# An antibody Fv against ribonuclease VapC

The starting design was an antibody Fv modelled against helices and adjoining loops of the bacterial ribonuclease VapC. All structures were predicted, and effects on binding were judged from those computed interfaces rather than measured.

Target sequence: MYLLDTDILIDIQRGHAPAIAWFASLPELPSVPGFVVMELIQDAQNKQKLRHTLKLVAPLTTIWPTEADLNRALSDFTAYHLSDSLGLLDALIGACAVGRGATLCTFNVKHYRVIPGLVMAQPYTR

Starting heavy chain (HC) and light chain (LC): VH: EVQLVESGGGLVQPGGSLRLSCAASGFKFSQFSMNWVRQAPGKGLEWVSWINPDGSETYYADSVKGRFTISRDNAKNSLSLQMNSLRDEDTAVYYCARQVIIGDYHIMMVWGQGTTVTVSS VL: DIQMTQSPSSVSASVGDRVTITCRASQGISDNLAWYQQKPGKAPKFLIYAANARMSGVPSRFSGSGSGTDFTLTISSLQPEDFATYYCLQDYSFPWTFGGGTKVEIK

Here is the predicted structure of the unmutated complex.
Amino acid sequence: MYLLDTDILIDIQRGHAPAIAWFASLPELPSVPGFVVMELIQDAQNKQKLRHTLKLVAPLTTIWPTEADLNRALSDFTAYHLSDSLGLLDALIGACAVGRGATLCTFNVKHYRVIPGLVMAQPYTR
Amino acid sequence: EVQLVESGGGLVQPGGSLRLSCAASGFKFSQFSMNWVRQAPGKGLEWVSWINPDGSETYYADSVKGRFTISRDNAKNSLSLQMNSLRDEDTAVYYCARQVIIGDYHIMMVWGQGTTVTVSS
Amino acid sequence: DIQMTQSPSSVSASVGDRVTITCRASQGISDNLAWYQQKPGKAPKFLIYAANARMSGVPSRFSGSGSGTDFTLTISSLQPEDFATYYCLQDYSFPWTFGGGTKVEIK
């Protein structure tokens, strides 16, 4: 099961050809964390960009962390925020991927690598 | 490997009926919209019909509306086109195509090899 | 329905030539325009979406431009493998409609 981080969806949205080819070739649609959808909405500067964002994610399954996932995120954030600059949303997204046994598709490896049990992939060349 | 294989083409008289099938493999068929596209001998491409992932929405080209019915069986990974009241101008190679949606854009990346329908008058 | 008028219907050119194909929509379609390549006896191959977004693996000599009603596909330096028929497709609204096609022949 693939779970998409924000940077992958931004690459698709801006028309990055390797991202598009990878996404278009998938045998199964990936899922997206609800927090990633919210981050994309936060970056939408007008109604047209918001509509494009919503259409991009509409065919994808949006997943939310369970309470157990949220407790894990809190634990990871507590452990790594000061020492490794782990961000709030990165902790939440990473814990969601761990809790689902999903592979997180992301190029933000530096920030995610501290999260125990997180499996990551870089599915195309950036 | 993502694959589509059309079947059911053949020779049919005007006014007759024919049912085309498209067998899907290597992907989760129920997650994708599907298309039929046809090409008459020596002519260009014509989009024929579209169906959404759960089969609840369909659209047709004006040239086939009321005569053709697109359907899908997600349990069998099969797309179908029921063609009734066939005419000489329906003679074509019929392709099925898998659609991927990226924002507002619809991309038919994966195509079958086509099946030939000949309506002889 | 949106009609797509494609021109020329055919073109003969030498290897290395620049080839330009145009497609005009009967009404505004924003940038909802795709380009497909088809070789004889084969299913169509996707090249470009959103008027100018080239699919990975499509050679950089292919480029698309335009918005609204007028669109172009340009092959900057024609190669022998580019012998094919090219189609535009509007995906702005159903029914989707193809242009009539442009056959590119190598001299």

Numbering is sequential along each chain. In CDR-H1, HC Phe27, Lys28, Gln31 and Phe32 lay along the target loop from Pro27 to Leu29. In CDR-H3, HC Val100, Ile102 and Met109 covered target Ile20, Phe23 and Ala24, while HC Arg98 hydrogen-bonded to the target backbone and HC Asp104 formed a salt bridge with target Lys55. LC Tyr49, Met55 and Ser56 met the target helix around Ala17, Ile20 and Ala21.

Each variant was made from, and compared with, the best design so far, called the baseline.

## The heavy-chain loops

For HC R98Y/I102M, predicted binding was far lower. HC Arg98 had hydrogen-bonded to the backbone of target Ala24 and Leu26, and HC Ile102 had rested against target Ile20 and Phe23. The variant could not be placed reliably on the target, and the loss could not be assigned to either edit alone.

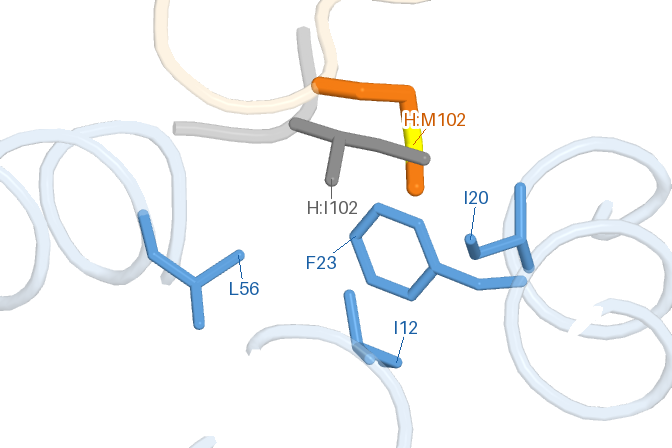
HC I102M is shown near target Ile12, Ile20, Phe23 and Leu56, with the old side chain gray, the new one orange and target residues blue. Throughout, dashed lines are the polar contacts of just the one model drawn; a bond that most other predictions lack is treated as absent in the text.

Following HC Q31S, modelled binding was greatly reduced. HC Gln31 had both packed against target Leu29 and hydrogen-bonded to its backbone. Serine is also polar but was probably too short to do the same, although the variant gave no dependable structure to confirm this.

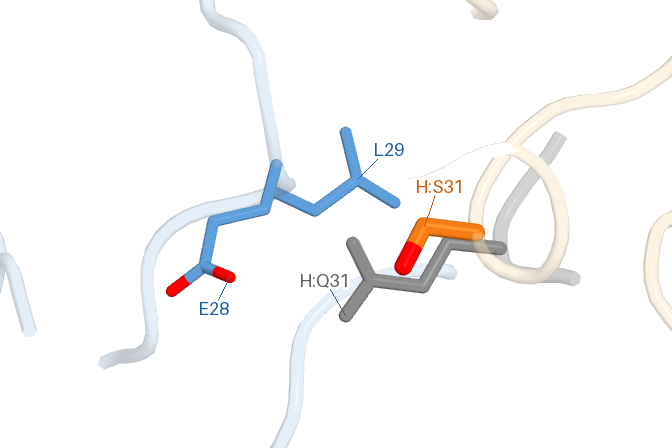
HC Q31S is shown beside target Glu28 and Leu29.

## CDR-L2 and the target helix

The binder was next changed by LC S56H, and predicted binding was impaired. Serine had touched only target Ala17, whereas histidine also reached Pro18 and Ala21. The broader contact did not explain the decline.

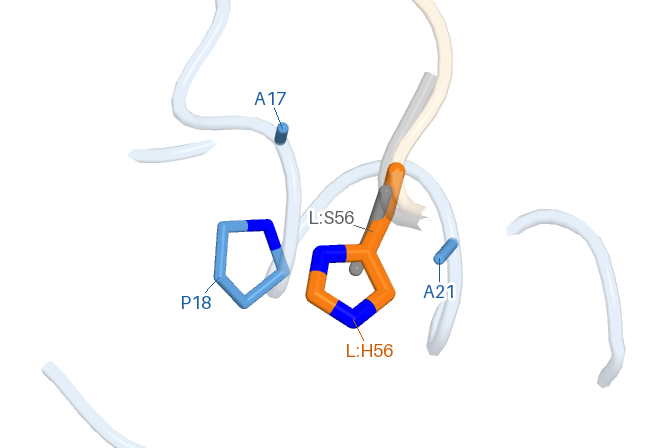
LC S56H is shown with target Ala17, Pro18 and Ala21.

LC A53R moved computed binding upward. Alanine had made no consistent contact, but arginine reached target Gly15, in a loop before the helix. Its length, and perhaps its charge, may have suited this edge of the site. The edit entered the baseline.

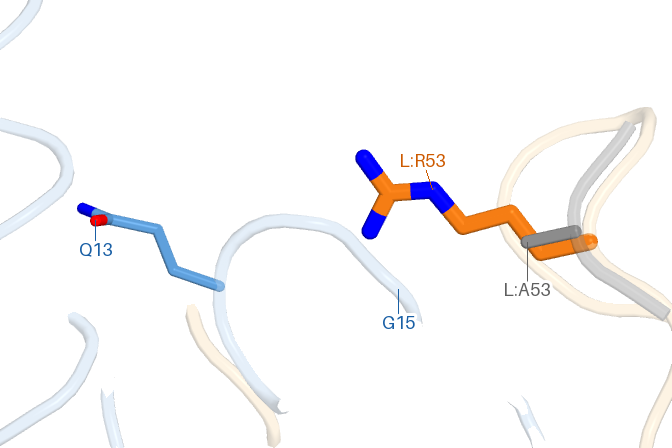
LC A53R is shown near target Gln13 and Gly15.

For LC R53E, expected binding was much lower. Arginine had lain against target Gly15, but with glutamate the placement of the whole Fv became uncertain. This suggested that a negative charge was poorly tolerated here, though arginine had shown no salt bridge.

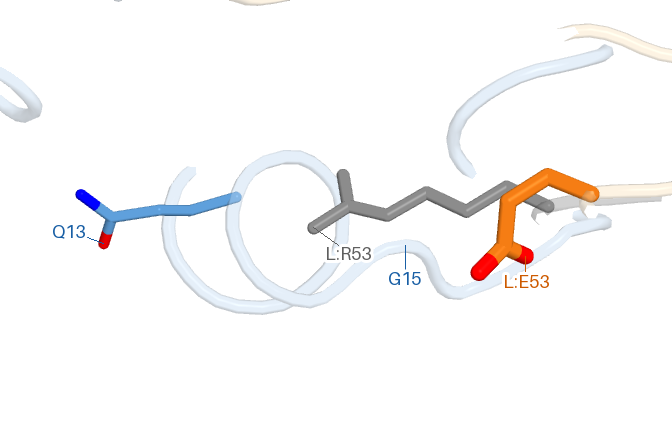
LC R53E is shown near target Gln13 and Gly15.

Following HC I102Y, predicted binding was sharply reduced. Tyrosine kept the contact with target Ile20 but exchanged Phe23 for Ile12 and Leu56, and HC Met109 lost target Ala24. The larger ring may have fitted this hydrophobic patch only by disturbing the neighboring packing.

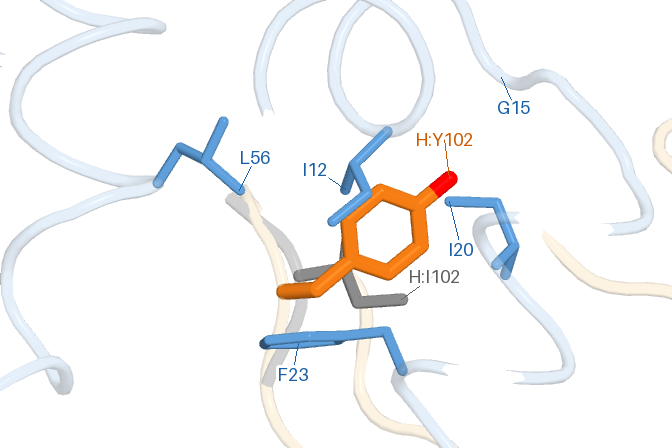
HC I102Y is shown among target Ile12, Ile20, Phe23 and Leu56.

Changing the binder by LC S56Y had essentially no net effect on modelled binding, and serine was retained. Like histidine, tyrosine extended the contact from target Ala17 to Pro18 and Ala21. The two rings touched the same residues with different outcomes, and neither turned the extra contact into a gain.

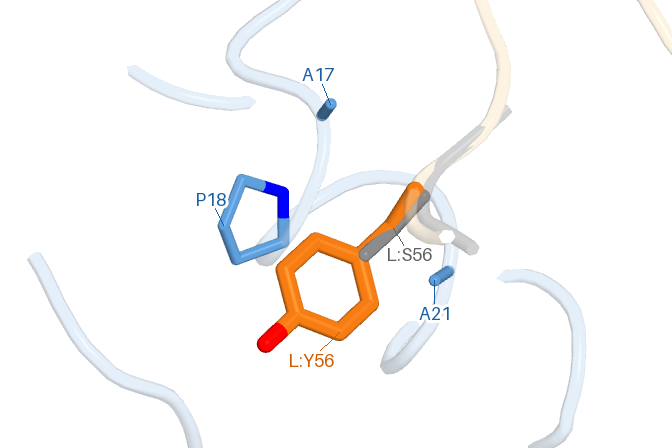
LC S56Y is shown with target Ala17, Pro18 and Ala21.

## Around CDR-H1 and the target loop

HC F32D shifted predicted binding downward. Phenylalanine had packed against target Pro27 and Leu29, whereas aspartate made no lasting contact. HC Arg98 also lost its hydrogen bond to target Ala24, and HC Val100 lost target Phe23. A short, charged group apparently could not replace a ring that covered nonpolar residues and perhaps supported CDR-H3.

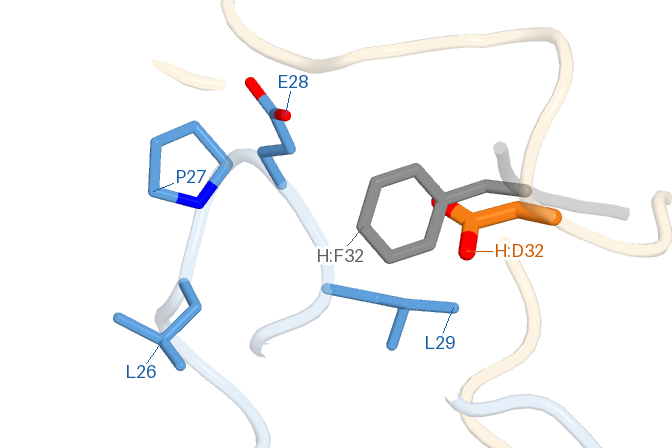
HC F32D is shown beside target Leu26, Pro27, Glu28 and Leu29.

For HC K28Y/LC M55V, computed binding was lower. HC Tyr28 kept the backbone hydrogen bond to target Pro27 and the packing against Glu28, but lost lysine's salt bridge to that glutamate. LC Met55 had covered target Ile20 and Ala21, while the shorter valine only grazed Ala17 and Ile20. Either loss could have mattered, and a new contact between HC Ile102 and target Ile12 did not compensate.

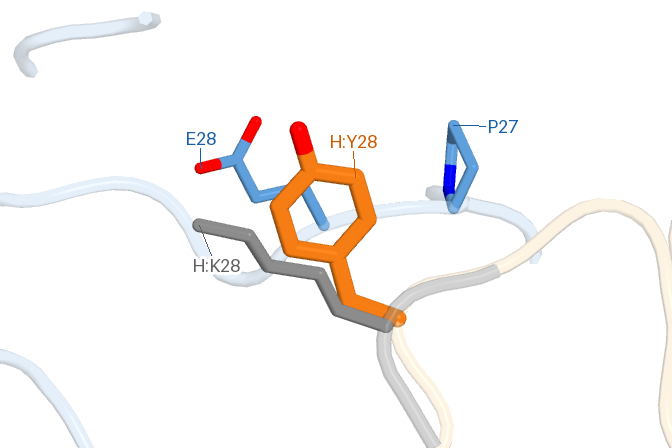
HC K28Y is shown with target Pro27 and Glu28.

Following HC G26L/LC R54K, predicted binding was enhanced. Both before and after, HC position 26 only brushed target Pro27, and LC position 54 only brushed target Ala17. The contacts did not explain the gain, and neither edit could be credited separately. Both were carried forward.

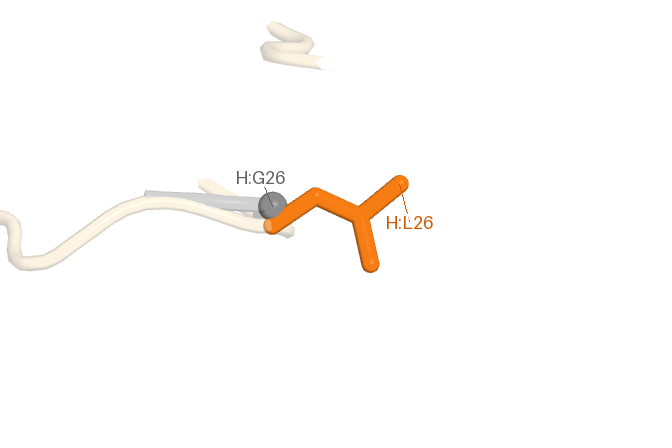
HC G26L is shown with no target residue close enough to be drawn.

The binder was then changed by HC L26H/R98N, with little net effect on expected binding, and the baseline stayed as it was. Histidine, like leucine, scarcely met target Pro27. Asparagine lost arginine's hydrogen bonds to target Ala24 and Leu26, and HC Val2 lost its contact with target Pro27. Those hydrogen bonds therefore seemed dispensable, at least alongside HC His26.

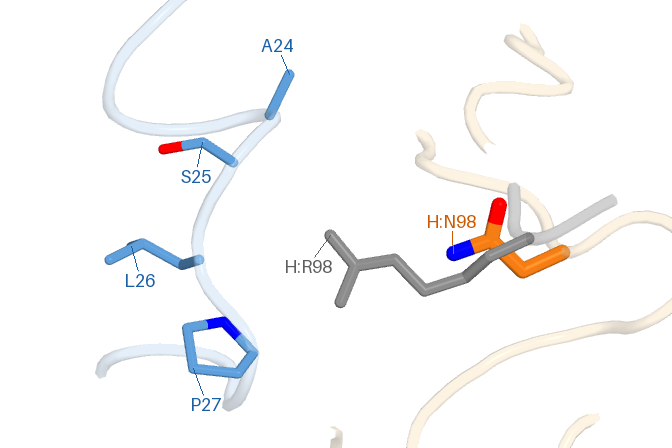
HC R98N is shown near target Ala24, Ser25, Leu26 and Pro27.

## The flanks of the site

LC R53V sent modelled binding downward. Valine still packed against target Gly15, so merely touching that residue did not account for arginine's advantage. A long or positively charged side chain seemed to matter.

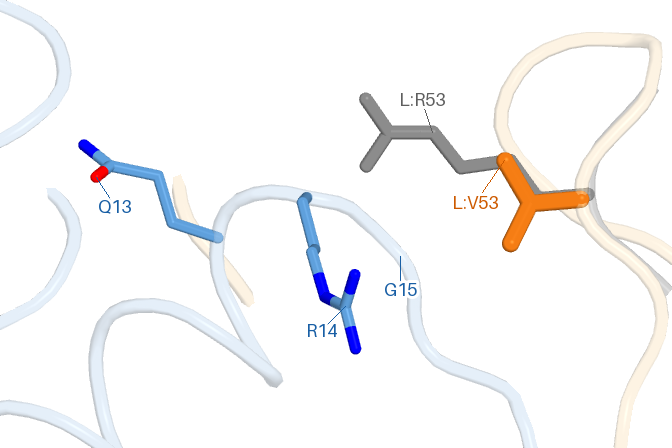
LC R53V is shown beside target Gln13, Arg14 and Gly15.

For HC K28T/LC R53G, predicted binding was lower. Threonine preserved the packing against target Glu28 and the hydrogen bond to Pro27, which involved only backbone atoms. Glycine lost the contact with target Gly15. The result agreed with the other replacements of LC Arg53, although the HC edit may also have contributed.

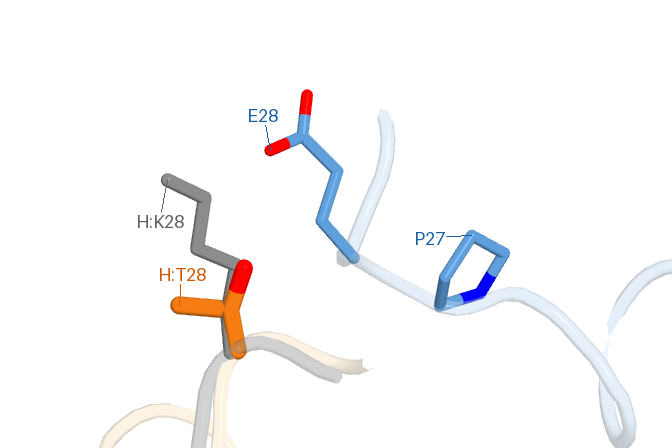
HC K28T is shown with target Pro27 and Glu28.

## CDR-H3 and the surrounding aromatic residues

Following HC I107L, computed binding was enhanced, and the edit joined the baseline. Both isomers made only glancing contact with target Ile20, and HC Val2 lost its packing against target Pro27. The contacts left the gain unexplained, though leucine's different branching may have suited the loop's shape.

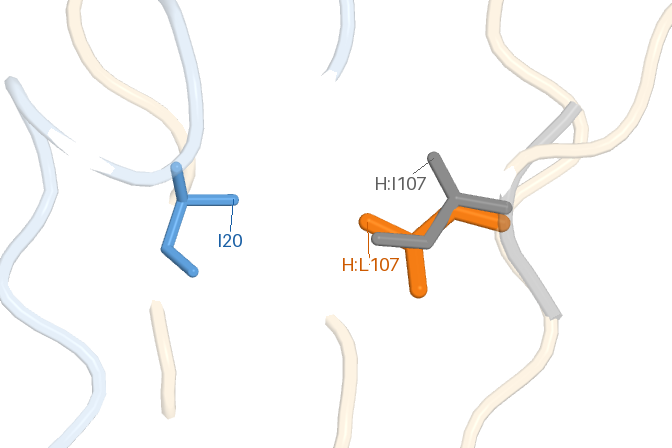
HC I107L is shown near target Ile20.

Changing the binder by HC R98V severely impaired predicted binding. Valine's side chain cannot make arginine's hydrogen bonds to target Ala24 and Leu26, and no trustworthy arrangement of the complex emerged. Because the asparagine variant had tolerated losing those bonds, valine's branched, nonpolar side chain may itself have fitted poorly at the base of CDR-H3.

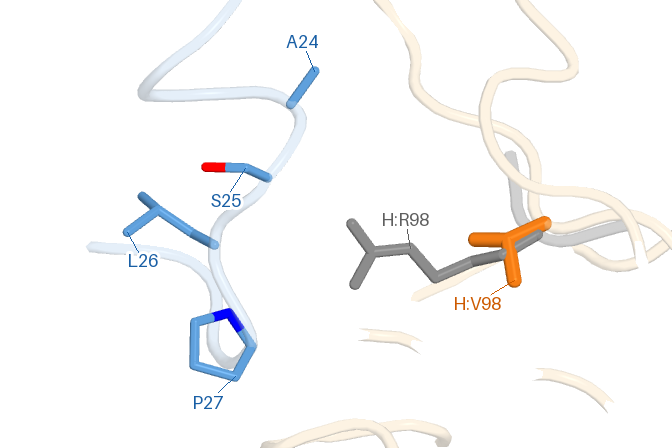
HC R98V is shown laid onto the earlier design's pose, near target Ala24, Ser25, Leu26 and Pro27.

HC F27W left modelled binding about where it was, and phenylalanine was kept. Both rings rested on target Pro27. Aromatic faces often pack well against proline, and the smaller ring appeared sufficient.

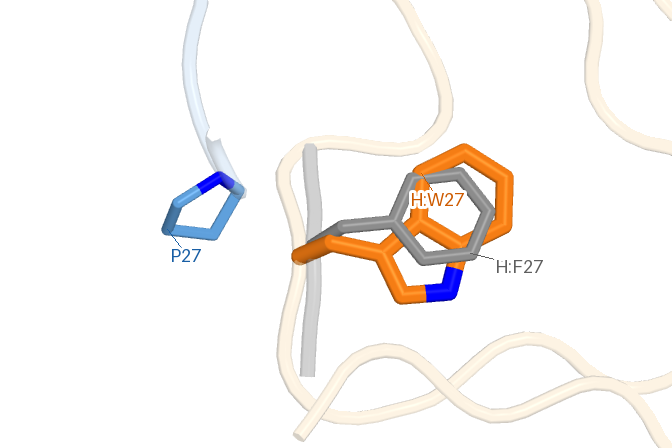
HC F27W is shown beside target Pro27.

For LC Y49R, expected binding was lower. Arginine at this framework position still contacted target Ile20, but LC Arg53 lost target Gly15. Tyrosine probably suited the nonpolar isoleucine better, and a second positive charge may have displaced LC Arg53.

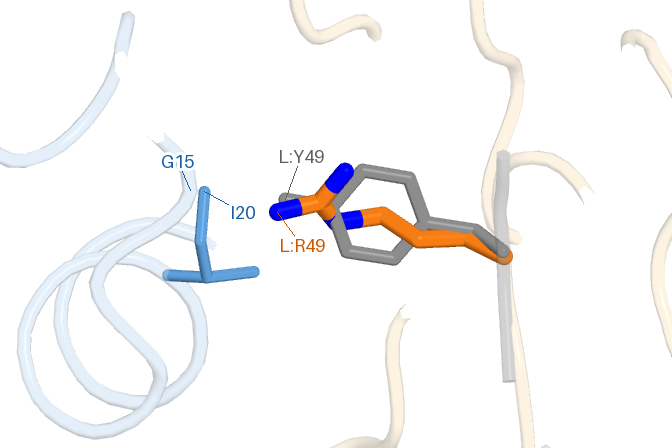
LC Y49R is shown with target Gly15 and Ile20.

## The interface as a whole

The best design in the series combined HC G26L/I107L with LC A53R/R54K. Its predicted binding was far better than that of the starting design, and its interface was modelled with confidence.

Final sequences: VH: EVQLVESGGGLVQPGGSLRLSCAASLFKFSQFSMNWVRQAPGKGLEWVSWINPDGSETYYADSVKGRFTISRDNAKNSLSLQMNSLRDEDTAVYYCARQVIIGDYHLMMVWGQGTTVTVSS VL: DIQMTQSPSSVSASVGDRVTITCRASQGISDNLAWYQQKPGKAPKFLIYAANRKMSGVPSRFSGSGSGTDFTLTISSLQPEDFATYYCLQDYSFPWTFGGGTKVEIK

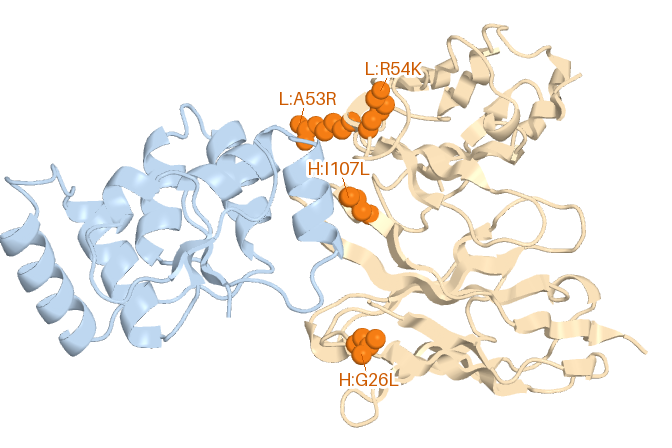
The whole final complex is shown with the target pale blue, the binder pale orange and the side chains that differ from the start as orange spheres.

The predictions favored nonpolar coverage of target Ile20, Phe23 and Ala24, supplied by HC Val100, Ile102 and Met109 with LC Tyr49 and Met55. Along the target loop, they favored aromatic rings at HC positions 27 and 32, and a glutamine at HC position 31 that reached the backbone of target Leu29. HC Lys28 and Asp104 paired with target Glu28 and Lys55, respectively, though neither salt bridge was tested alone.

Arginine was preferred at LC position 53, beside target Gly15, and leucine at HC position 107. Arginine also served well at HC position 98, where asparagine was tolerated in a paired edit. The predictions argued against an acidic residue at HC position 32 or LC position 53, serine at HC position 31, valine at HC position 98, a bulky tyrosine at HC position 102 and arginine at LC position 49. Rings at LC position 56 touched more of the target without any predicted benefit.